# Side-chain swaps in an antibody against an Activator of Hsp90 ATPase 1 family protein

The target is an Activator of Hsp90 ATPase 1 family protein: MYSTLRYTLESNGTTYENDNINASLLVELISNLELQEFVVLQPSELVEGSMYMQAAALEEPGQMVAEIRLQEGEDGFRHYSCRTTDTTGIIQWFLDYWGKQQLPQLESWQDITHEFD

Starting antibody Fv, with VH and VL each numbered sequentially: VH: QVQLQQSGPRLVRPSQTLSLTCAISGDSITTNRLVWSWIRQSPSRGLEWLGRTFYTSRWKNDYAVSVKSRITVNPDTSRNQFTLQLNSVTPEDTALYYCARSPWDFYWNSFSARGYWGQGTLVTVSS VL: QSALTQPASVSGSPGQSITISCTGTSSDVENYYGFNWYQQHPDKAPKVLLYEDNWRRSGVSSRFSGSKSGNTASLTISGLQAEDQADYHCSSIEKNKYLVFGGGTKLTVL

Predicted complex (target, then binder):
Amino acid sequence: MYSTLRYTLESNGTTYENDNINASLLVELISNLELQEFVVLQPSELVEGSMYMQAAALEEPGQMVAEIRLQEGEDGFRHYSCRTTDTTGIIQWFLDYWGKQQLPQLESWQDITHEFD
Amino acid sequence: QVQLQQSGPRLVRPSQTLSLTCAISGDSITTNRLVWSWIRQSPSRGLEWLGRTFYTSRWKNDYAVSVKSRITVNPDTSRNQFTLQLNSVTPEDTALYYCARSPWDFYWNSFSARGYWGQGTLVTVSS
Amino acid sequence: QSALTQPASVSGSPGQSITISCTGTSSDVENYYGFNWYQQHPDKAPKVLLYEDNWRRSGVSSRFSGSKSGNTASLTISGLQAEDQADYHCSSIEKNKYLVFGGGTKLTVL
């Protein structure tokens, strides 16, 4: 179990410390990704092996990307990415990650770890 | 195979503008999660990051404080390349200039020059 | 003055292990986000060995490993080989700045 789990949320140069993060803020930032450009949600400890979750707006109108990084072994990671137009879906993934410490189902996400080579 | 091919003049006179081009093959400059940077290297200062261009929902640029007033980095999507312009050069700008592609991570809004580097262009600023 | 401090040189014999340090000049441990390591042979561009402290780039030998403690990152090269003779650089993302580099370390294999 998590001993003192805290989150940090970053969007467009603004950092929200744990005590300033709530569900309404996550909904607001993700609903306005084209204005916020990106959000990063990082726990102070691994959440089911995950180091952070993030999302960003893409050039194509309405297109977004959601991403999650998992630690793999002591020296590595896997990075998964999902392109979508479903803002509500991204919001739900972030709320589950932040509020329930649950990961999205990643079977349909693309493993893009090689892009970090 | 991703490759970065640099071009541009190797001799520039003081007060003029240094202009370099980095052509990209094996990848697209509009690929999301990628950052296109310029770095230079000199014996006295070592490696110095100069600036970057990248795309999320719009093109953005970030520049090192030391050159921010003189630098422009521009993407050219139609030619799949990006450029460096450094205005008002002095002999202190003499260096080996590299372009680089690196993956970026939205985490902490951090972008780094890890990944693929161009071959380098030695630019001498001299009268 | 580099934002990251590296020793100017280190040396070792074939088969030995060596470690190169890279220390942020700010005492705030939250000031540095992910350390990267580069190998540079003469007349060539730097090549990334490790990124984000300890993750090895694809194709890099497991003889290269990295670690971080506070604001100090370390590159360890085990089983030293003649081909490892090169310059080694570190970089990091410094809070409120972008990419910063160390001054470089020349590794000599004796």

All structures and binding outcomes here are computer predictions, not measurements.

Candidate 1. VH Asn32Tyr + VH Gly115Phe is predicted to bind more weakly than the starting design, which remains the current lead. Before the swaps, Asn32 in CDR-H1 rests against target Leu58, and Gly115 in CDR-H3 only grazes target Asp117. The new complex cannot be modelled reliably, so its contacts offer no explanation, and neither swap can be singled out.

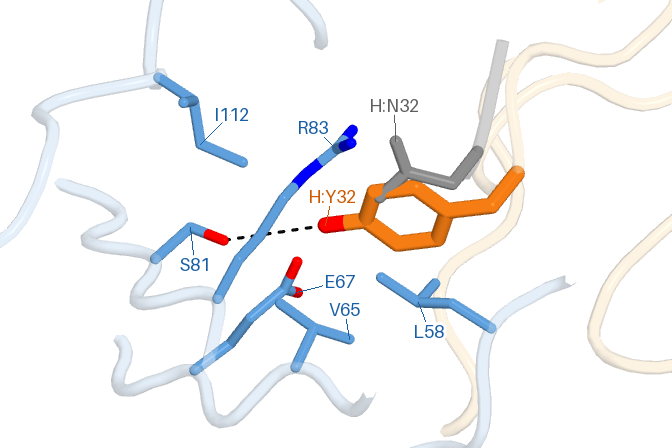
VH Asn32Tyr, with the old side chain in gray, the new one in orange, and target residues including Leu58, Val65 and Glu67 in blue. In every panel, a dashed line is a polar contact in that particular model; the description keeps to bonds found in a majority of the models.

Candidate 2. VH Tyr55Asn + VH Ser57Val comes out ahead in the prediction and becomes the current lead. In CDR-H2, Tyr55 leans against target Glu59, whereas the smaller Asn55 hydrogen-bonds to it. Val57 keeps serine's contact with target Ala57 and also reaches target Glu37. Either gain may outweigh the losses elsewhere, which include the salt bridge from VH Arg33 to target Glu115.

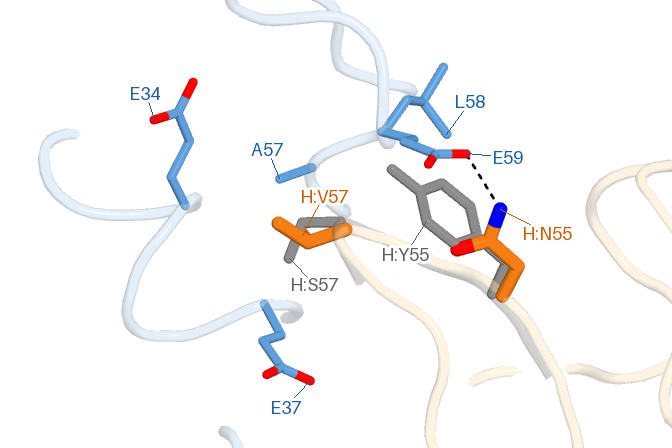
VH Tyr55Asn + VH Ser57Val, shown with target Glu37, Ala57 and Glu59.

Candidate 3. VH Asn32Tyr + VL Trp55Tyr is predicted to bind more tightly, and both swaps are carried forward. VH Asn32 only brushes target Leu58 and Arg83, but tyrosine lies against target Leu58 and Val65, nonpolar side chains that suit an aromatic ring. In CDR-L2, Tyr55 retains tryptophan's contacts with target Gly76 and Phe77 and adds Asp75. VH Arg33 also regains its salt bridge to target Glu115. A closer fit at either swapped position could account for the gain.

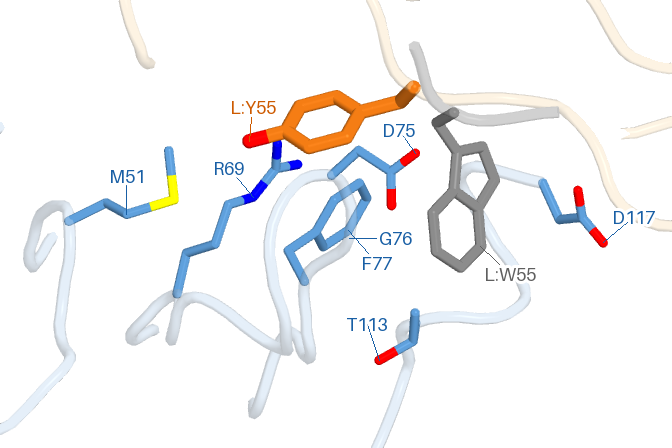
VL Trp55Tyr, with target residues including Asp75, Gly76 and Phe77.

Candidate 4. VH Thr56Leu is predicted to be beneficial and joins the current lead. Threonine and leucine at this CDR-H2 position make the same main-chain hydrogen bond with the backbone of target Glu59. The gain belongs to this swap alone, but that unchanged contact does not explain it.

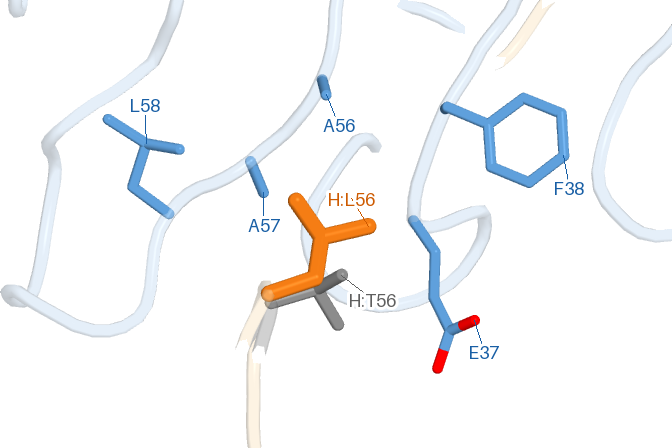
VH Thr56Leu, shown with target Glu37, Phe38, Ala56, Ala57 and Leu58.

Candidate 5. VH Gly115Phe, now on its own, comes out behind in the prediction and is dropped. Neither residue has a lasting contact with the target, so the cause is not visible at the interface. Glycine may permit a CDR-H3 shape that a bulky ring disturbs. The result also suggests that this swap contributed to the setback in candidate 1.

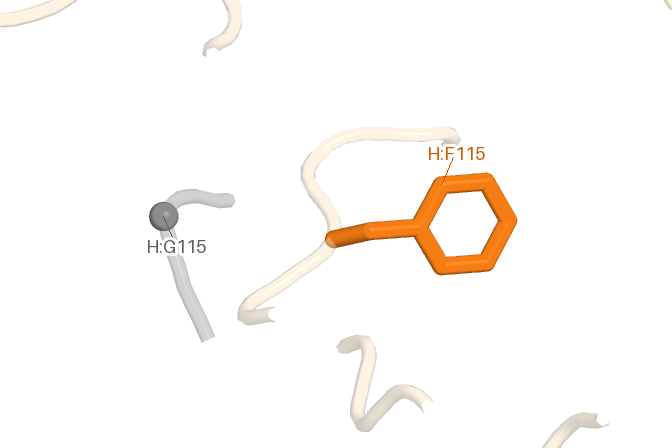
VH Gly115Phe, with the old binder laid onto the new pose and no target residue close enough to draw.

Candidate 6. VH Phe106Ser is predicted to be deleterious, so the current lead stands. The phenylalanine in CDR-H3 nestles among target Phe38, Gln54, Ala56 and Val65, a largely nonpolar patch on the target's strands. Serine touches target Tyr52 instead, and neighboring VH Asp105 loses its hydrogen bonds to target Tyr52 and Gln54. The ring probably both covers the patch and positions the loop.

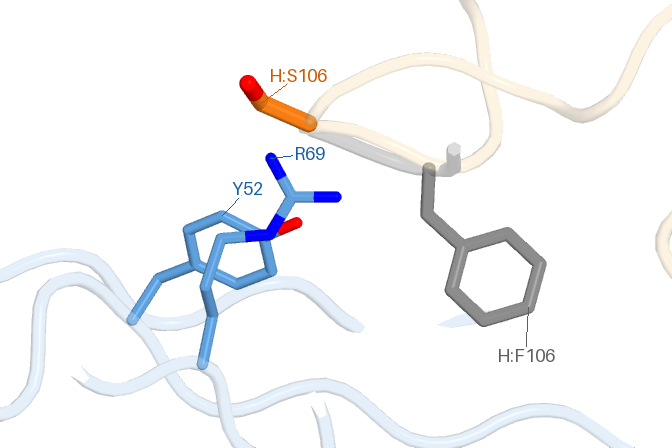
VH Phe106Ser with target Tyr52 and Arg69, the old binder laid onto the new pose.

Candidate 7. VH Pro103Val + VL Asn31Asp is predicted to be neutral and is not adopted. In CDR-H3, valine keeps proline's contact with target Phe116 and adds Glu115, while VH Trp104 now meets target Phe38. VL position 31, in CDR-L1, has no stable target contact before or after. Extra contacts do not necessarily bring tighter predicted binding.

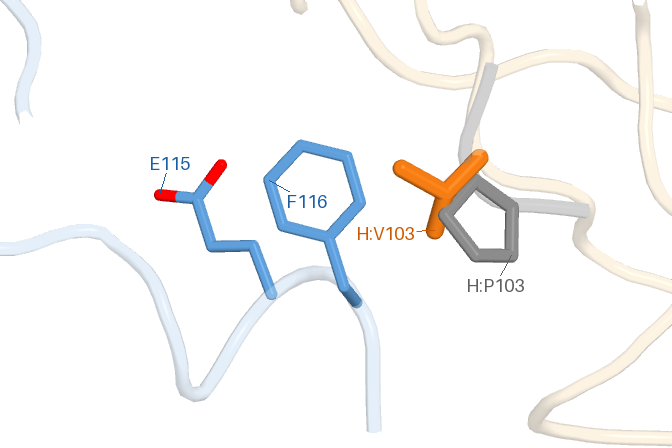
VH Pro103Val beside target Glu115 and Phe116.

Candidate 8. With VH Asn55Tyr + VH Tyr107Ala, the antibody is predicted to bind more weakly, and neither swap is kept. Tyr107 in CDR-H3 lies across target Val40, Gln42 and Tyr52, hydrogen-bonding to Gln42 and, through its backbone, to Gln54. Alanine retains only the Tyr52 contact. Restoring tyrosine at VH position 55 also removes the hydrogen bond to target Glu59, so both swaps plausibly carry a cost.

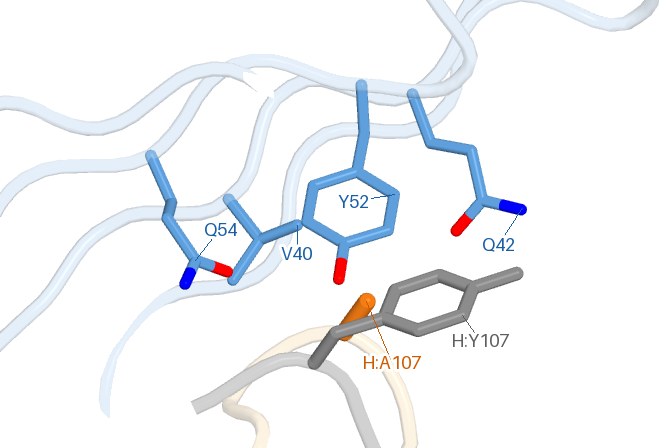
VH Tyr107Ala, shown with target Val40, Gln42, Tyr52 and Gln54.

Candidate 9. VL Tyr51Leu + VL Arg56Lys comes out far behind the current lead in the prediction and is discarded. The framework residue Tyr51 sits against target Phe77, a contact leucine does not sustain. In CDR-L2, Arg56 only skims target Asp117, whereas lysine forms a salt bridge and a backbone hydrogen bond with target Asp75. Meanwhile, VL Ser58 loses its hydrogen bonds to target Asp117. The new bonds apparently cannot offset losing both the aromatic contact and the hold on Asp117.

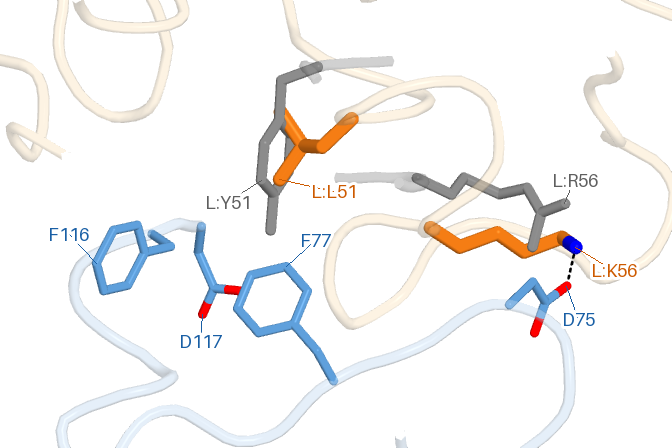
VL Tyr51Leu + VL Arg56Lys, shown with target Asp75, Phe77, Phe116 and Asp117.

Candidate 10. VH Tyr32Phe + VH Pro103Ile comes out about level in the prediction, leaving the current lead in place. In that lead, Tyr32 hydrogen-bonds to target Glu67 and Ser81. Phenylalanine gives up those bonds but stays against target Leu58 and Val65. Ile103 adds target Glu115 to proline's contact with Phe116, and VH Trp104 reaches target Phe38, while VH Arg33 loses some close contacts. The ring at VH position 32 may matter more than its hydroxyl, although gains and losses could be cancelling.

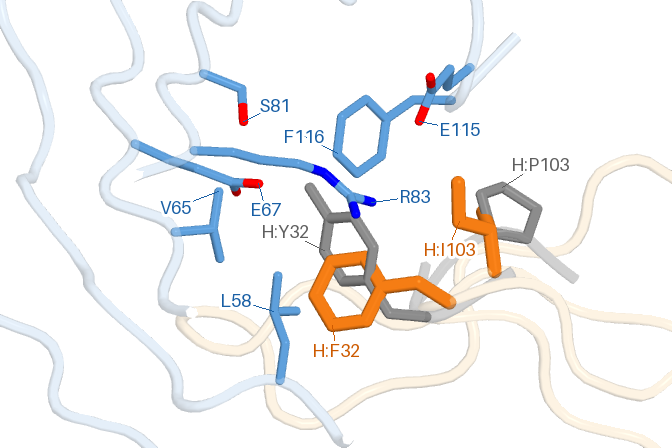
VH Tyr32Phe + VH Pro103Ile, with target residues including Leu58, Val65, Glu67, Ser81 and Phe116.

Candidate 11. VH Phe106Val + VL Tyr55His is predicted to bind much more weakly and is set aside. Valine, though hydrophobic, leaves phenylalanine's patch for target Tyr52, and VH Asp105 and Tyr107 both lose hydrogen bonds to target Gln54. VL His55 still touches target Phe77 and bonds to the backbone of Asp75, but lacks tyrosine's fit against Asp75 and Gly76. Loss of the VH ring probably contributes, but the histidine's share is unknown.

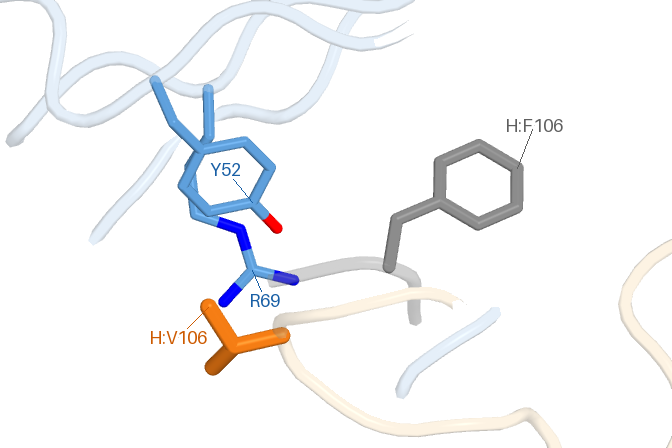
VH Phe106Val with target Tyr52 and Arg69, the old binder laid onto the new pose.

Candidate 12. VH Leu56His + VH Asp105Phe is predicted to be strongly deleterious, and the current lead is unchanged. Asp105 in CDR-H3 forms a salt bridge with target Arg69 and hydrogen bonds with Tyr52 and Gln54. Phenylalanine preserves only the contact with target Phe116, and VH Tyr107 loses much of its grip. His56 trades the backbone bond with target Glu59 for one to the main chain of Glu37, also touching target Phe38 and Ala56. The broken polar network is a likely cause, though the CDR-H2 change may add to it.

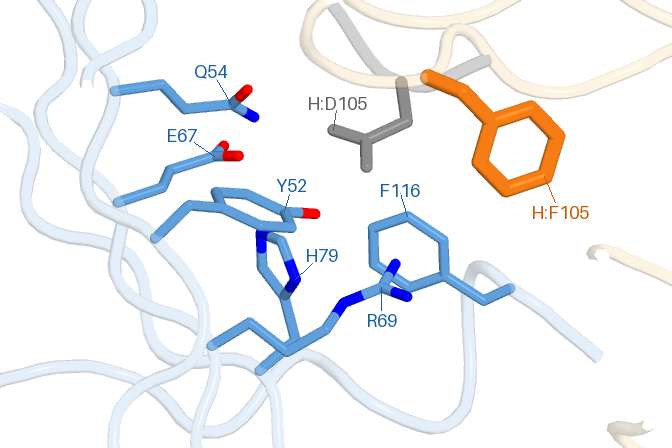
VH Asp105Phe, with target residues including Tyr52, Gln54, Arg69 and Phe116.

Candidate 13. VH Val57Ser + VH Asp105Ile comes out behind in the prediction and is not carried forward. Ser57 gains a backbone hydrogen bond with target Ala57 but loses valine's contact with target Glu37. Ile105 still touches target Phe116 and removes a negative charge close to target Glu67, at the price of the bonds to Tyr52, Gln54 and Arg69. Those bonds seem worth more than the relief from repulsion, although the swaps are not separated.

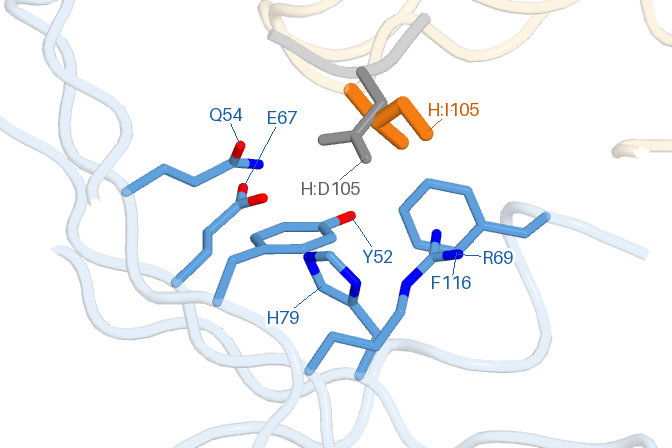
VH Asp105Ile, with target residues including Tyr52, Gln54, Glu67 and Arg69.

Candidate 14. VH Phe106Thr is predicted to bind more weakly and does not displace the current lead. Where phenylalanine covers target Phe38, Gln54, Ala56 and Val65, threonine makes only glancing contact with target Val40, Tyr52 and Gln54. Like serine and valine, it appears too small to span the patch.

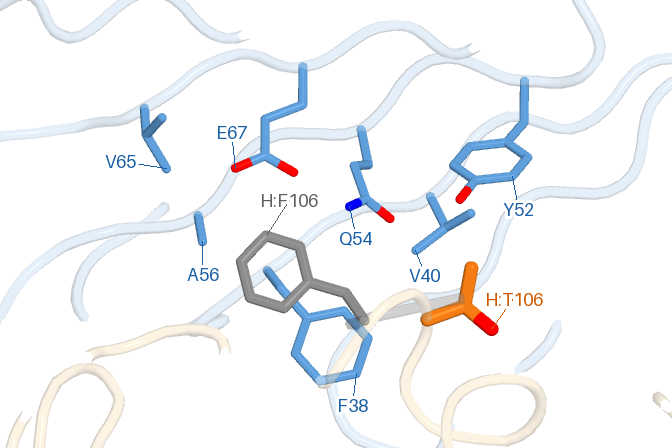
VH Phe106Thr, with target residues including Phe38, Gln54, Ala56 and Val65.

The best design overall is candidate 4, which carries VH Asn32Tyr + VH Tyr55Asn + VH Thr56Leu + VH Ser57Val + VL Trp55Tyr. It is predicted to bind far more tightly than the starting antibody, and its interface is modelled with moderate confidence.

Final sequence: VH: QVQLQQSGPRLVRPSQTLSLTCAISGDSITTYRLVWSWIRQSPSRGLEWLGRTFNLVRWKNDYAVSVKSRITVNPDTSRNQFTLQLNSVTPEDTALYYCARSPWDFYWNSFSARGYWGQGTLVTVSS VL: QSALTQPASVSGSPGQSITISCTGTSSDVENYYGFNWYQQHPDKAPKVLLYEDNYRRSGVSSRFSGSKSGNTASLTISGLQAEDQADYHCSSIEKNKYLVFGGGTKLTVL

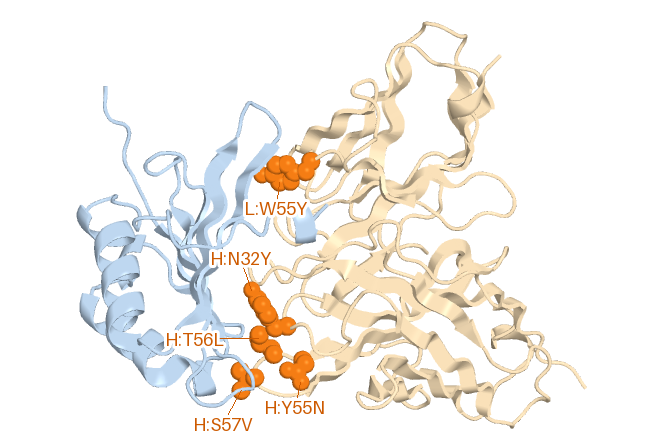
The whole final complex, with the target in pale blue, the binder in pale orange, and side chains that differ from the start as orange spheres.

Against this target, the predictions favor keeping the CDR-H3 core: VH Asp105 for target Arg69, Tyr52 and Gln54, a large aromatic VH Phe106 for the patch around target Phe38 and Val65, and VH Tyr107 for target Val40 and Gln42. The evidence is clearest for Phe106, the only one of these changed alone.

Around that core, they favor a ring at VH position 32 over target Leu58 and Val65, a hydrogen-bonding VH Asn55 beside target Glu59, and nonpolar VH Leu56 and Val57. VL Tyr51 and Tyr55 supply aromatic partners for target Phe77. Apart from Leu56, these preferences rest on paired swaps. The modelled interface also matches charges, with VH Arg33, Arg58 and Lys60 facing target glutamates and VL Glu52 facing target Arg69, though no swap tests them.

The predictions disfavor small side chains at VH position 106 and phenylalanine at VH position 115. With less certainty, they also argue against hydrophobic replacements for VH Asp105 and against removing the rings of VH Tyr107 or VL Tyr51.